# A Nanobody on a Mixed Polar and Greasy Surface: UPF0235 Protein VR73_04485

## The chemical problem

The target is UPF0235 protein VR73_04485 from Gammaproteobacteria, and the binder is a nanobody. Structures and outcomes here are all computed, not measured, so an experiment might rank these designs differently.

Target sequence: MYRASDTQTVSFVATDRGNLLLHCHIQPKASRDAIVGIHDGRLKVQVASPPLDGKANEQLIRFLAKTLGVAKSRVTLVRGHSSRFKTLLIDGLDRLPDDFPCQP

Starting binder sequence: QVQLQESGGGLVQPGGSLRLSCAASGFTISSASNKWYRQAPGEEREFVAFISSRGGSTNYADSVKGRFTISRDNGKNTLYLQMNSLKPEDTAVYFCVAARKRDDDSWGQGTQVTVSS

Folding the sequences together gives this model.
Amino acid sequence: MYRASDTQTVSFVATDRGNLLLHCHIQPKASRDAIVGIHDGRLKVQVASPPLDGKANEQLIRFLAKTLGVAKSRVTLVRGHSSRFKTLLIDGLDRLPDDFPCQP
Amino acid sequence: QVQLQESGGGLVQPGGSLRLSCAASGFTISSASNKWYRQAPGEEREFVAFISSRGGSTNYADSVKGRFTISRDNGKNTLYLQMNSLKPEDTAVYFCVAARKRDDDSWGQGTQVTVSS
Repeated sequence: MYRASDTQTVSFVATDRGNLLLHCHIQPKASRDAIVGIHDGRLKVQVASPPLDGKANEQLIRFLAKTLGVAKSRVTLVRGHSSRFKTLLIDGLDRLPDDFPCQP
Repeated sequence: QVQLQESGGGLVQPGGSLRLSCAASGFTISSASNKWYRQAPGEEREFVAFISSRGGSTNYADSVKGRFTISRDNGKNTLYLQMNSLKPEDTAVYFCVAARKRDDDSWGQGTQVTVSS
């Protein structure tokens, strides 16, 4: 083998001293906002918004905040502003909620 | 009345340094996470740097990592951005942002940084 190494251990979620980082693959122009699975170590997230721009990023932030049960202000897009590959930082969360749609 | 006031912007040569300050009034700066964003003419606002409410965690945009340092002086209720090895691409208005509880983020008015020979 094999591929169980760094890719598996660096799944779509990482911790950073009391914060979570979510590594996402964004699909805009969807019929609704939804977490639809994991692909290549990234959380696939559909957003019901026009393609890439401030509106799609704002929609993504609102959707993830709601799904995680945290205030929108605790979610920051730290990488991938103009890319479908985005990293979001969740302030003050050290693990995914048990009811999060996907677990690593 | 919550306010954030940026200062320290200006004209600087490539390779130079500037230190931006953001003084908070009406709230405690360390009670929330803090961020710097920047906006060049005709561009959308871009994330620059993040510091957690407790100060133990920082994060940076790839374009500034290793050159910029976010920090906070809780005694002065002030957020800082130390900018080293400045490039013309860093030219922008820089905004201080405090992430408040359930409210939308609080934003400063911005300070202009111009990097030009």

Binder residues are numbered sequentially along the chain shown, not by an antibody scheme.

The site offers little uniform chemistry. A greasy patch, built from the target's Val78, Leu89 and the methyl-bearing Thr76, lies among acids (Asp16, Asp53, Asp91) and bases (Arg17, Lys72, Arg79). Polar Asn19 and Ser73 complete the surface. A binder must bury the greasy part while giving the charged and polar groups suitable partners.

In the starting model, the binder's Phe47, Phe50 and Asn59 cover the greasy patch. Ser33 and Ser57 hydrogen-bond to acids, Lys35 reaches Thr76, and Asp62 forms a salt bridge with Arg79. Two framework residues sit near like charges: Glu44 by the target's Asp53, and Lys65 by its Arg79. This design is the first incumbent, and each candidate below changes one residue of the incumbent of the moment.

## Arg102→Trp

The Arg102→Trp variant is predicted to engage the target less strongly than the incumbent does. Residue 102 is in CDR3, and the original arginine has no steady contact with the target. Tryptophan gains only a slight touch on the target's Ala71 and Ser73. A likely reason is that a large aromatic side chain gains little when it is not properly buried. The starting design stays the incumbent.

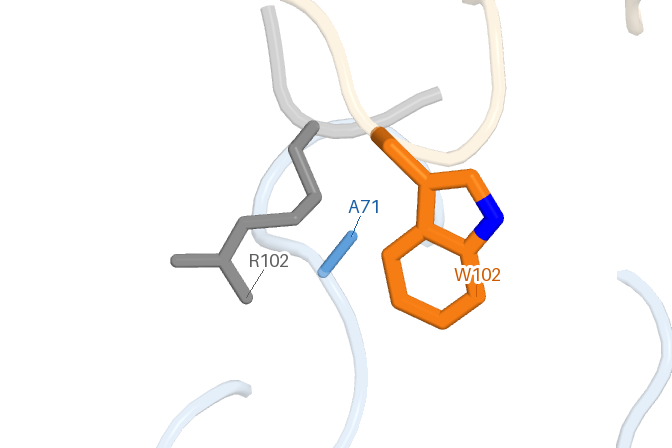
Close-up of Arg102→Trp, with the old side chain in gray, the new one in orange and the target's Ala71 in blue. Throughout, dashed lines are the polar contacts of just the one model drawn; some don't hold up in repeat predictions, and the text doesn't count them.

## Asn59→Ser

The predicted binding call for Asn59→Ser is a loss, and a large one. Asn59, in CDR2, lies against the target's Val78 and Leu89. The serine variant yields no pose reliable enough to read contacts from, so the interface cannot show directly what fails. One inference is that serine is too small to cover the surface that asparagine covers. The incumbent is unchanged.

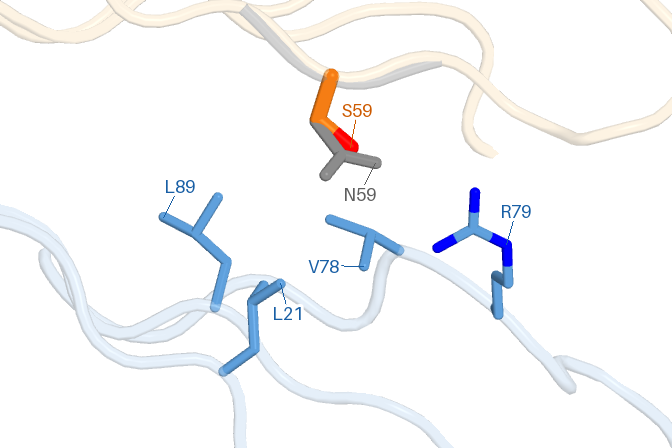
Close-up of Asn59→Ser, laid onto the earlier design's pose, with the target's Leu21, Val78, Arg79 and Leu89.

## Ser57→Ala

In terms of binding the target, Ser57→Ala presumably makes the binder far inferior to the incumbent. Ser57, in CDR2, hydrogen-bonds to the target's Asp16 and Asn19. Alanine has no hydroxyl, and only faint contact with Asp16, Arg17 and Asn19 remains. Ser53 gains a hydrogen bond to Asp91, while Arg100 loses its backbone hydrogen bond to Ser73. The probable cause is that two polar target residues lose their partner. The mutation is not kept.

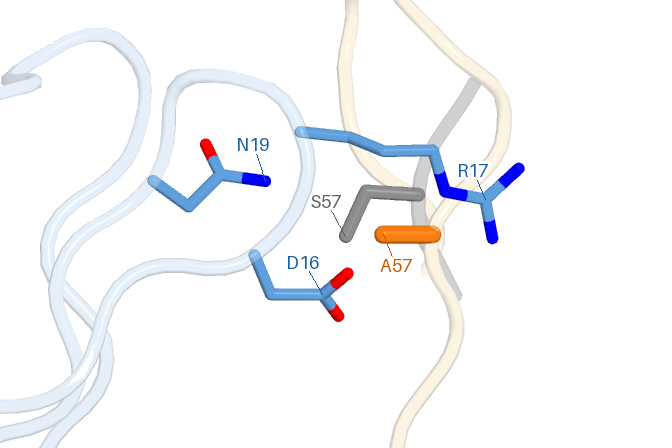
Close-up of Ser57→Ala, with the target's Asp16, Arg17 and Asn19.

## Asp103→Val

When Asp103→Val is modelled, the complex with the target is predicted to be destabilized. Asp103 belongs to CDR3 and only grazes the target's Ser73; valine does the same. The mutation swaps a charged side chain for a greasy one, yet the listed contacts hardly change and do not explain the loss. The starting design remains the incumbent.

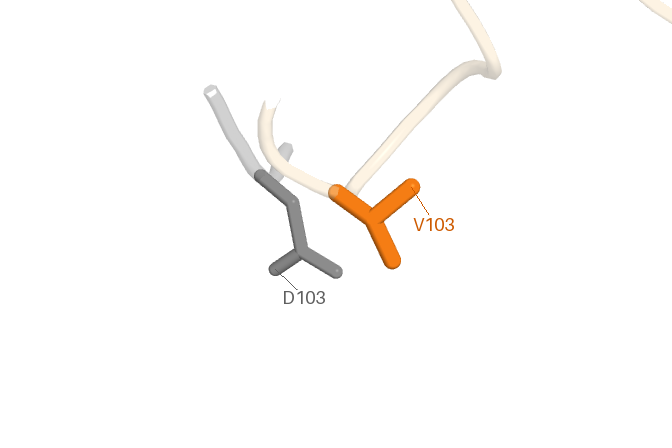
Close-up of Asp103→Val, where no target residue is close enough to be drawn.

## Asp105→Asn

The Asp105→Asn variant is predicted to engage the target more strongly than the incumbent does. The aspartate, in CDR3, has only marginal contact with the target's Ser73, whereas asparagine settles against it. Elsewhere, Lys35 gains a hydrogen bond to the backbone of Ser73, and Glu44 comes to rest on Gly54. Plausibly, a neutral amide suits the uncharged serine better than a full negative charge does. Asn105 is carried forward in the new incumbent.

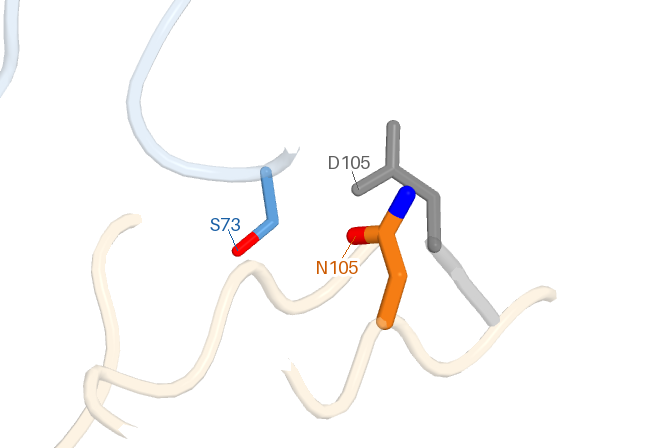
Close-up of Asp105→Asn, with the target's Ser73.

## Asp104→Val

The predicted binding call for Asp104→Val is a loss, again a large one. Residue 104, also in CDR3, makes only slight contact with the target's Ser73 before and after. The changes are at its neighbors: Asp103 now lies on Lys72 and hydrogen-bonds to its backbone, but Lys35 loses its hydrogen bond to the backbone of Ser73, and Glu44 leaves Gly54. Those losses may contribute, though they hardly account for so large a drop. The Asn105 design stays the incumbent.

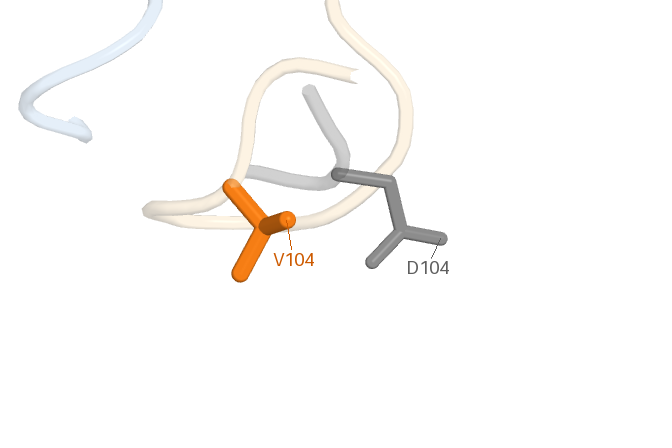
Close-up of Asp104→Val, where no target residue is close enough to be drawn.

## Phe50→Val

In terms of binding the target, Phe50→Val presumably makes the binder superior to the incumbent. Phe50, in CDR2, rests on the target's Leu89 and Asp91. Valine keeps Leu89 and gives up Asp91. Around it, Ser33 exchanges its hydrogen bond to Asp91 for simple packing, Ser52 gains a hydrogen bond to Asn19, and Ser53 gains a backbone hydrogen bond to Asp91. Asn59 loses Leu89, and Glu44 loses Gly54. The gain may arise because a compact aliphatic group still suits leucine without setting a greasy ring against an acid. Val50 joins Asn105 in the incumbent.

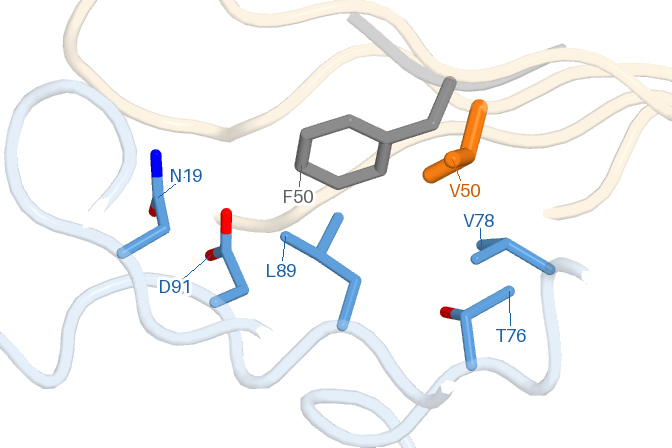
Close-up of Phe50→Val, with the target's Asn19, Thr76, Val78, Leu89 and Asp91.

## Ser33→Lys

When Ser33→Lys is modelled, the complex is predicted to be strongly destabilized. Ser33, in CDR1, lies against the target's Asp91, so a positive charge looks attractive on paper. The model, however, gives no trustworthy placement for the variant, and no salt bridge can be claimed. Lysine's length, where a small serine had fitted, is a possible reason. The incumbent stands.

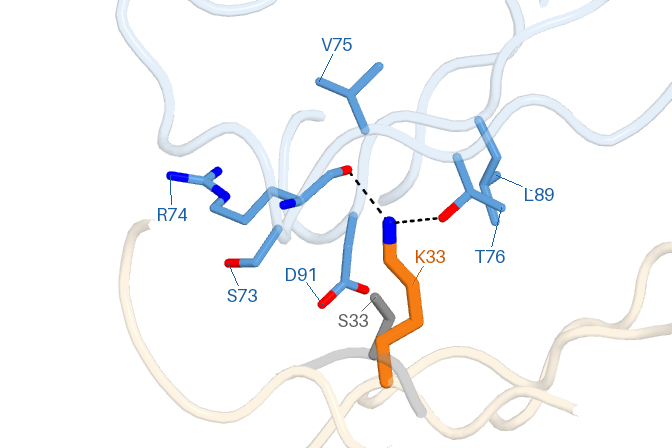
Close-up of Ser33→Lys, with the target's Ser73, Arg74, Val75, Thr76, Leu89 and Asp91.

## Ser57→Lys

The Ser57→Lys variant is predicted to engage the target far less strongly than the incumbent does. In the incumbent, Ser57 hydrogen-bonds to the target's Asp16. Lysine replaces that bond with a salt bridge and packs on the same residue. The only listed loss is Asp103's packing on Ala71. On paper this is a fair exchange, so the contacts do not explain the result. The mutation is dropped.

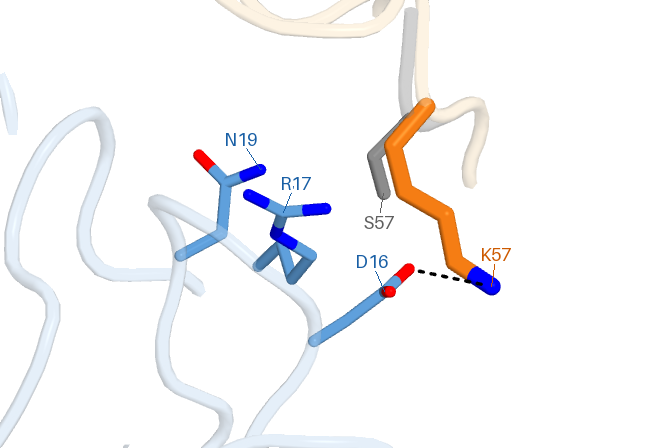
Close-up of Ser57→Lys, with the target's Asp16, Arg17 and Asn19.

## Ser57→Arg

The predicted binding call for Ser57→Arg is no change. Like lysine, arginine forms a salt bridge with the target's Asp16 and packs on it. Asp103 shifts as well, losing its contacts with Ala71 and Lys72 and gaining a backbone hydrogen bond to Ser73. The ionic contact may make up for the lost serine hydrogen bond, but why arginine manages this and lysine does not is not visible in the contacts. The incumbent keeps Ser57.

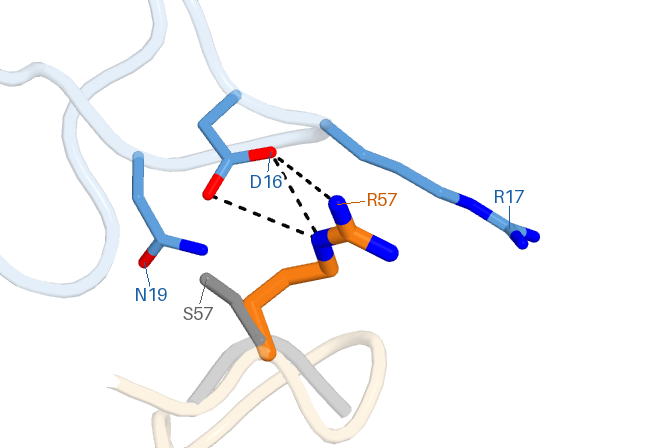
Close-up of Ser57→Arg, with the target's Asp16, Arg17 and Asn19.

## Asp103→Ile

In terms of binding the target, Asp103→Ile presumably leaves the binder on par with the incumbent. Asp103 now packs on the target's Ala71 and Lys72, and its side chain hydrogen-bonds to the backbone of Lys72. Isoleucine cannot make that bond; instead, the backbone at 103 hydrogen-bonds to Ser73. The new bond may offset the old ones. Valine, a close relative, scored as a loss here, but in the starting design, so the two results are not directly comparable. Asp103 is retained.

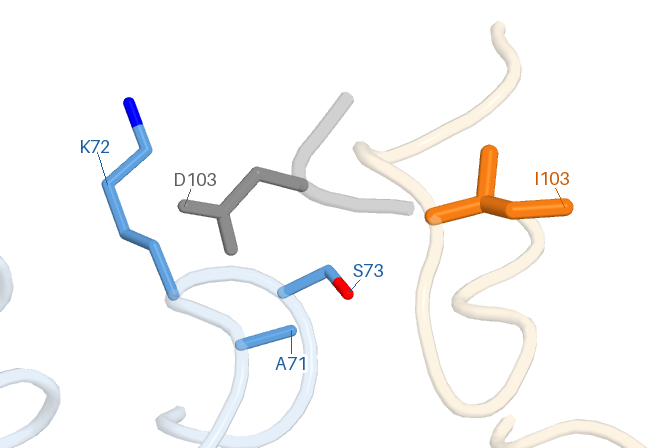
Close-up of Asp103→Ile, with the target's Ala71, Lys72 and Ser73.

## Asn59→Asp

When Asn59→Asp is modelled, the complex is predicted to be strongly destabilized. Asn59 packs on the target's Val78. Aspartate keeps that contact and adds a salt bridge with Arg79, but Val50 loses Leu89 and Asp103 loses its packing on Lys72. A charge beside greasy Val78 is probably costly, and the salt bridge does not appear to repay it. With serine also failing here, asparagine looks hard to replace. The incumbent is unchanged.

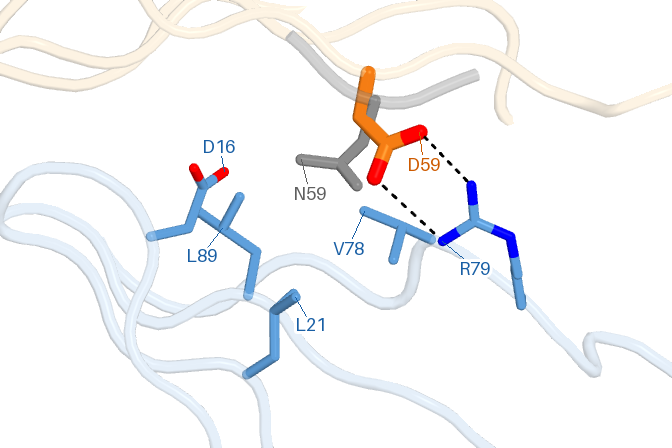
Close-up of Asn59→Asp, with the target's Asp16, Leu21, Val78, Arg79 and Leu89.

## Gly55→Glu

The Gly55→Glu variant is predicted to engage the target as strongly as the incumbent does. Gly55, in CDR2, lies at the edge of the target's Arg17. Glutamate brings the opposite charge, but its contact stays just as slight. Nearby, the backbone of Gly56 hydrogen-bonds to Arg17, Ser57 gains Asn19, and Asp104 forms a salt bridge with Lys72, while Asp103 loses Ala71 and Lys72. These gains and losses may roughly cancel. Gly55 stays.

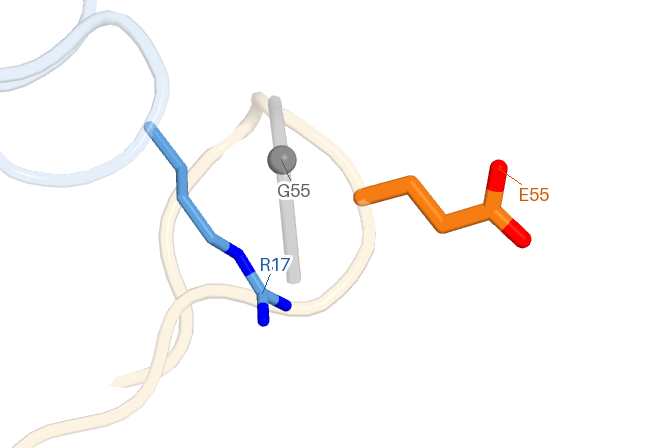
Close-up of Gly55→Glu, with the target's Arg17.

## Lys35→Arg

The predicted binding call for Lys35→Arg is a loss. Lys35, in CDR1, packs on the target's Thr76 and hydrogen-bonds both to it and to the backbone of Ser73. Arginine keeps the positive charge and every one of these contacts; only Asp103's packing on Ala71 disappears. The contacts therefore offer little explanation, though arginine's greater bulk may matter. Lys35 is kept.

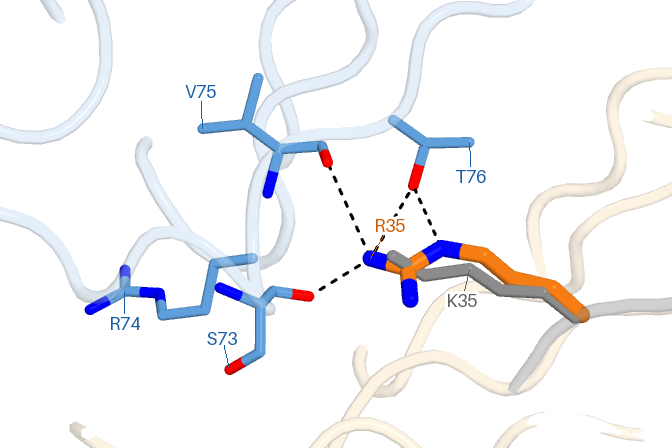
Close-up of Lys35→Arg, with the target's Ser73, Arg74, Val75 and Thr76.

## Ser53→His

In terms of binding the target, Ser53→His presumably makes the binder inferior to the incumbent. Ser53, in CDR2, hydrogen-bonds to the target's Asp91 through both backbone and side chain, and histidine preserves both bonds. Ser57 gains Asn19, but Val50 loses Leu89, Ser52 loses Asn19 and Asp103 loses Ala71. The larger ring may be crowding its neighbors out of place. Ser53 remains.

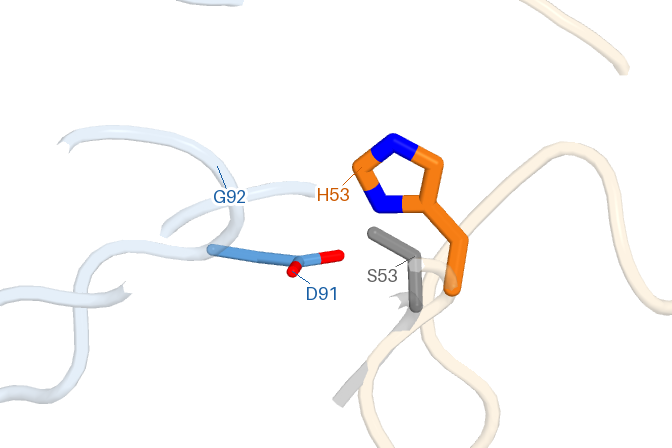
Close-up of Ser53→His, with the target's Asp91 and Gly92.

## Arg54→Asn

When Arg54→Asn is modelled, the complex is predicted to be stabilized. Arg54, in CDR2, packs on the target's Gly18 and Gly92, with a backbone hydrogen bond to Asn19. Asparagine's side chain hydrogen-bonds to Asn19 and to the backbone of Arg17. Asp103 gains a backbone hydrogen bond to Ser73 but loses Ala71 and Lys72, and Lys35 loses its bond to Thr76. A likely benefit is the removal of a positive charge close to the target's own Arg17. The incumbent now carries Asn54, Val50 and Asn105.

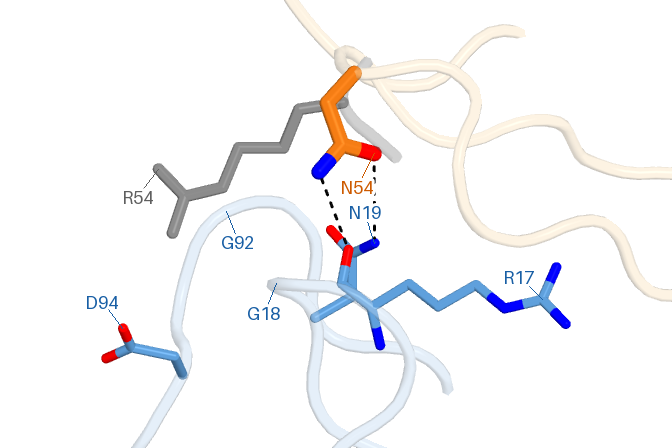
Close-up of Arg54→Asn, with the target's Arg17, Gly18, Asn19, Gly92 and Asp94.

## Lys35→Arg, with Asn54 in place

The Lys35→Arg variant is predicted to engage the target less strongly than the incumbent does. Arginine keeps the packing on the target's Thr76 and the hydrogen bond to the backbone of Ser73, and adds a hydrogen bond to Thr76. The surroundings of Ser73 rearrange: Ser33, Asn105 and the backbone of Asp103 let go of it, while Ala99 and the backbone of Arg100 take hold. Asp103 also hydrogen-bonds to the backbone of Lys72. As before, the larger head group may disturb a close fit. Lys35 stays.

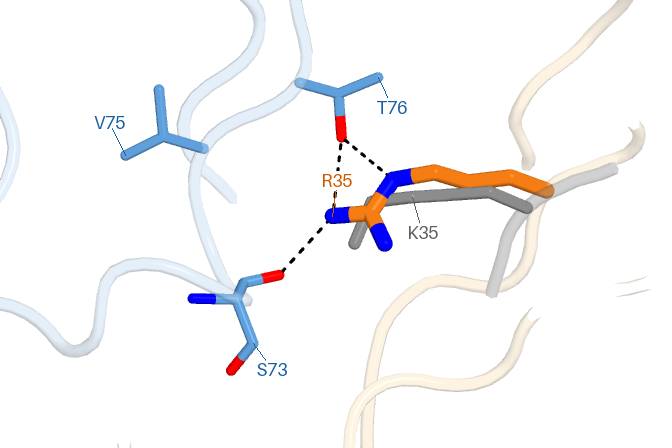
Close-up of Lys35→Arg in the Asn54 design, with the target's Ser73, Val75 and Thr76.

## The best design

The best design is the starting nanobody with Phe50→Val + Arg54→Asn + Asp105→Asn. It is predicted to bind far better than the start, and its modelled interface is confident.

Final binder sequence: QVQLQESGGGLVQPGGSLRLSCAASGFTISSASNKWYRQAPGEEREFVAVISSNGGSTNYADSVKGRFTISRDNGKNTLYLQMNSLKPEDTAVYFCVAARKRDDNSWGQGTQVTVSS

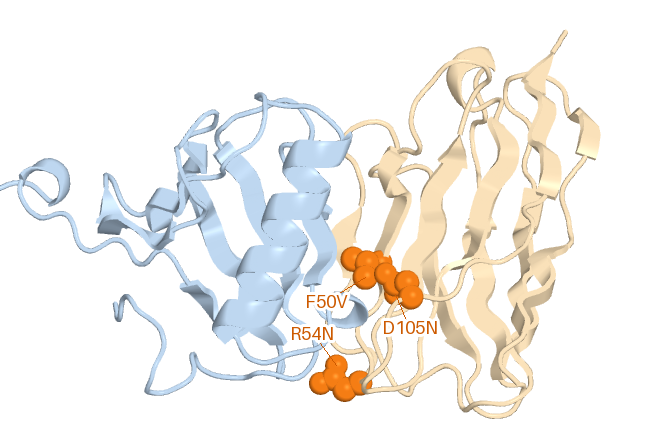
The whole final complex, with the target in pale blue, the binder in pale orange and the side chains that differ from the start as orange spheres.

## What this target wants from a binder

Over the greasy patch, the predictions favor compact, neutral cover. Val50 on Thr76 and Leu89 improves on phenylalanine, and Asn59 on Val78 outperforms both a smaller serine and a charged aspartate. Phe47 also covers Thr76 and Val78, though no substitute was tried.

Around Asp91, Asn19 and Asp16, they favor small polar side chains. Ser33 should not become lysine, nor Ser53 histidine. Asn54 is preferred to arginine beside Arg17. Position 57 needs a polar partner for Asp16: serine and arginine serve equally, alanine fails, and lysine fails for reasons the contacts do not reveal.

Near Ser73 and Thr76, Lys35 is favored over arginine in both backgrounds tried, and Asn105 over aspartate. Asp104 is best left acidic: valine is costly there, and in the final model the aspartate forms a salt bridge with Lys72. Position 103 is less clear, since isoleucine is tolerated but valine, tried in an earlier background, is not. Asp62 pairs with Arg79 throughout, untested by mutation.

What to avoid, on these predictions, is bulk where a small residue already fits, a tryptophan at position 102 with little to rest on, and the assumption that a new salt bridge must help. Lys57 and Asp59 each form one, and both are predicted to bind much worse.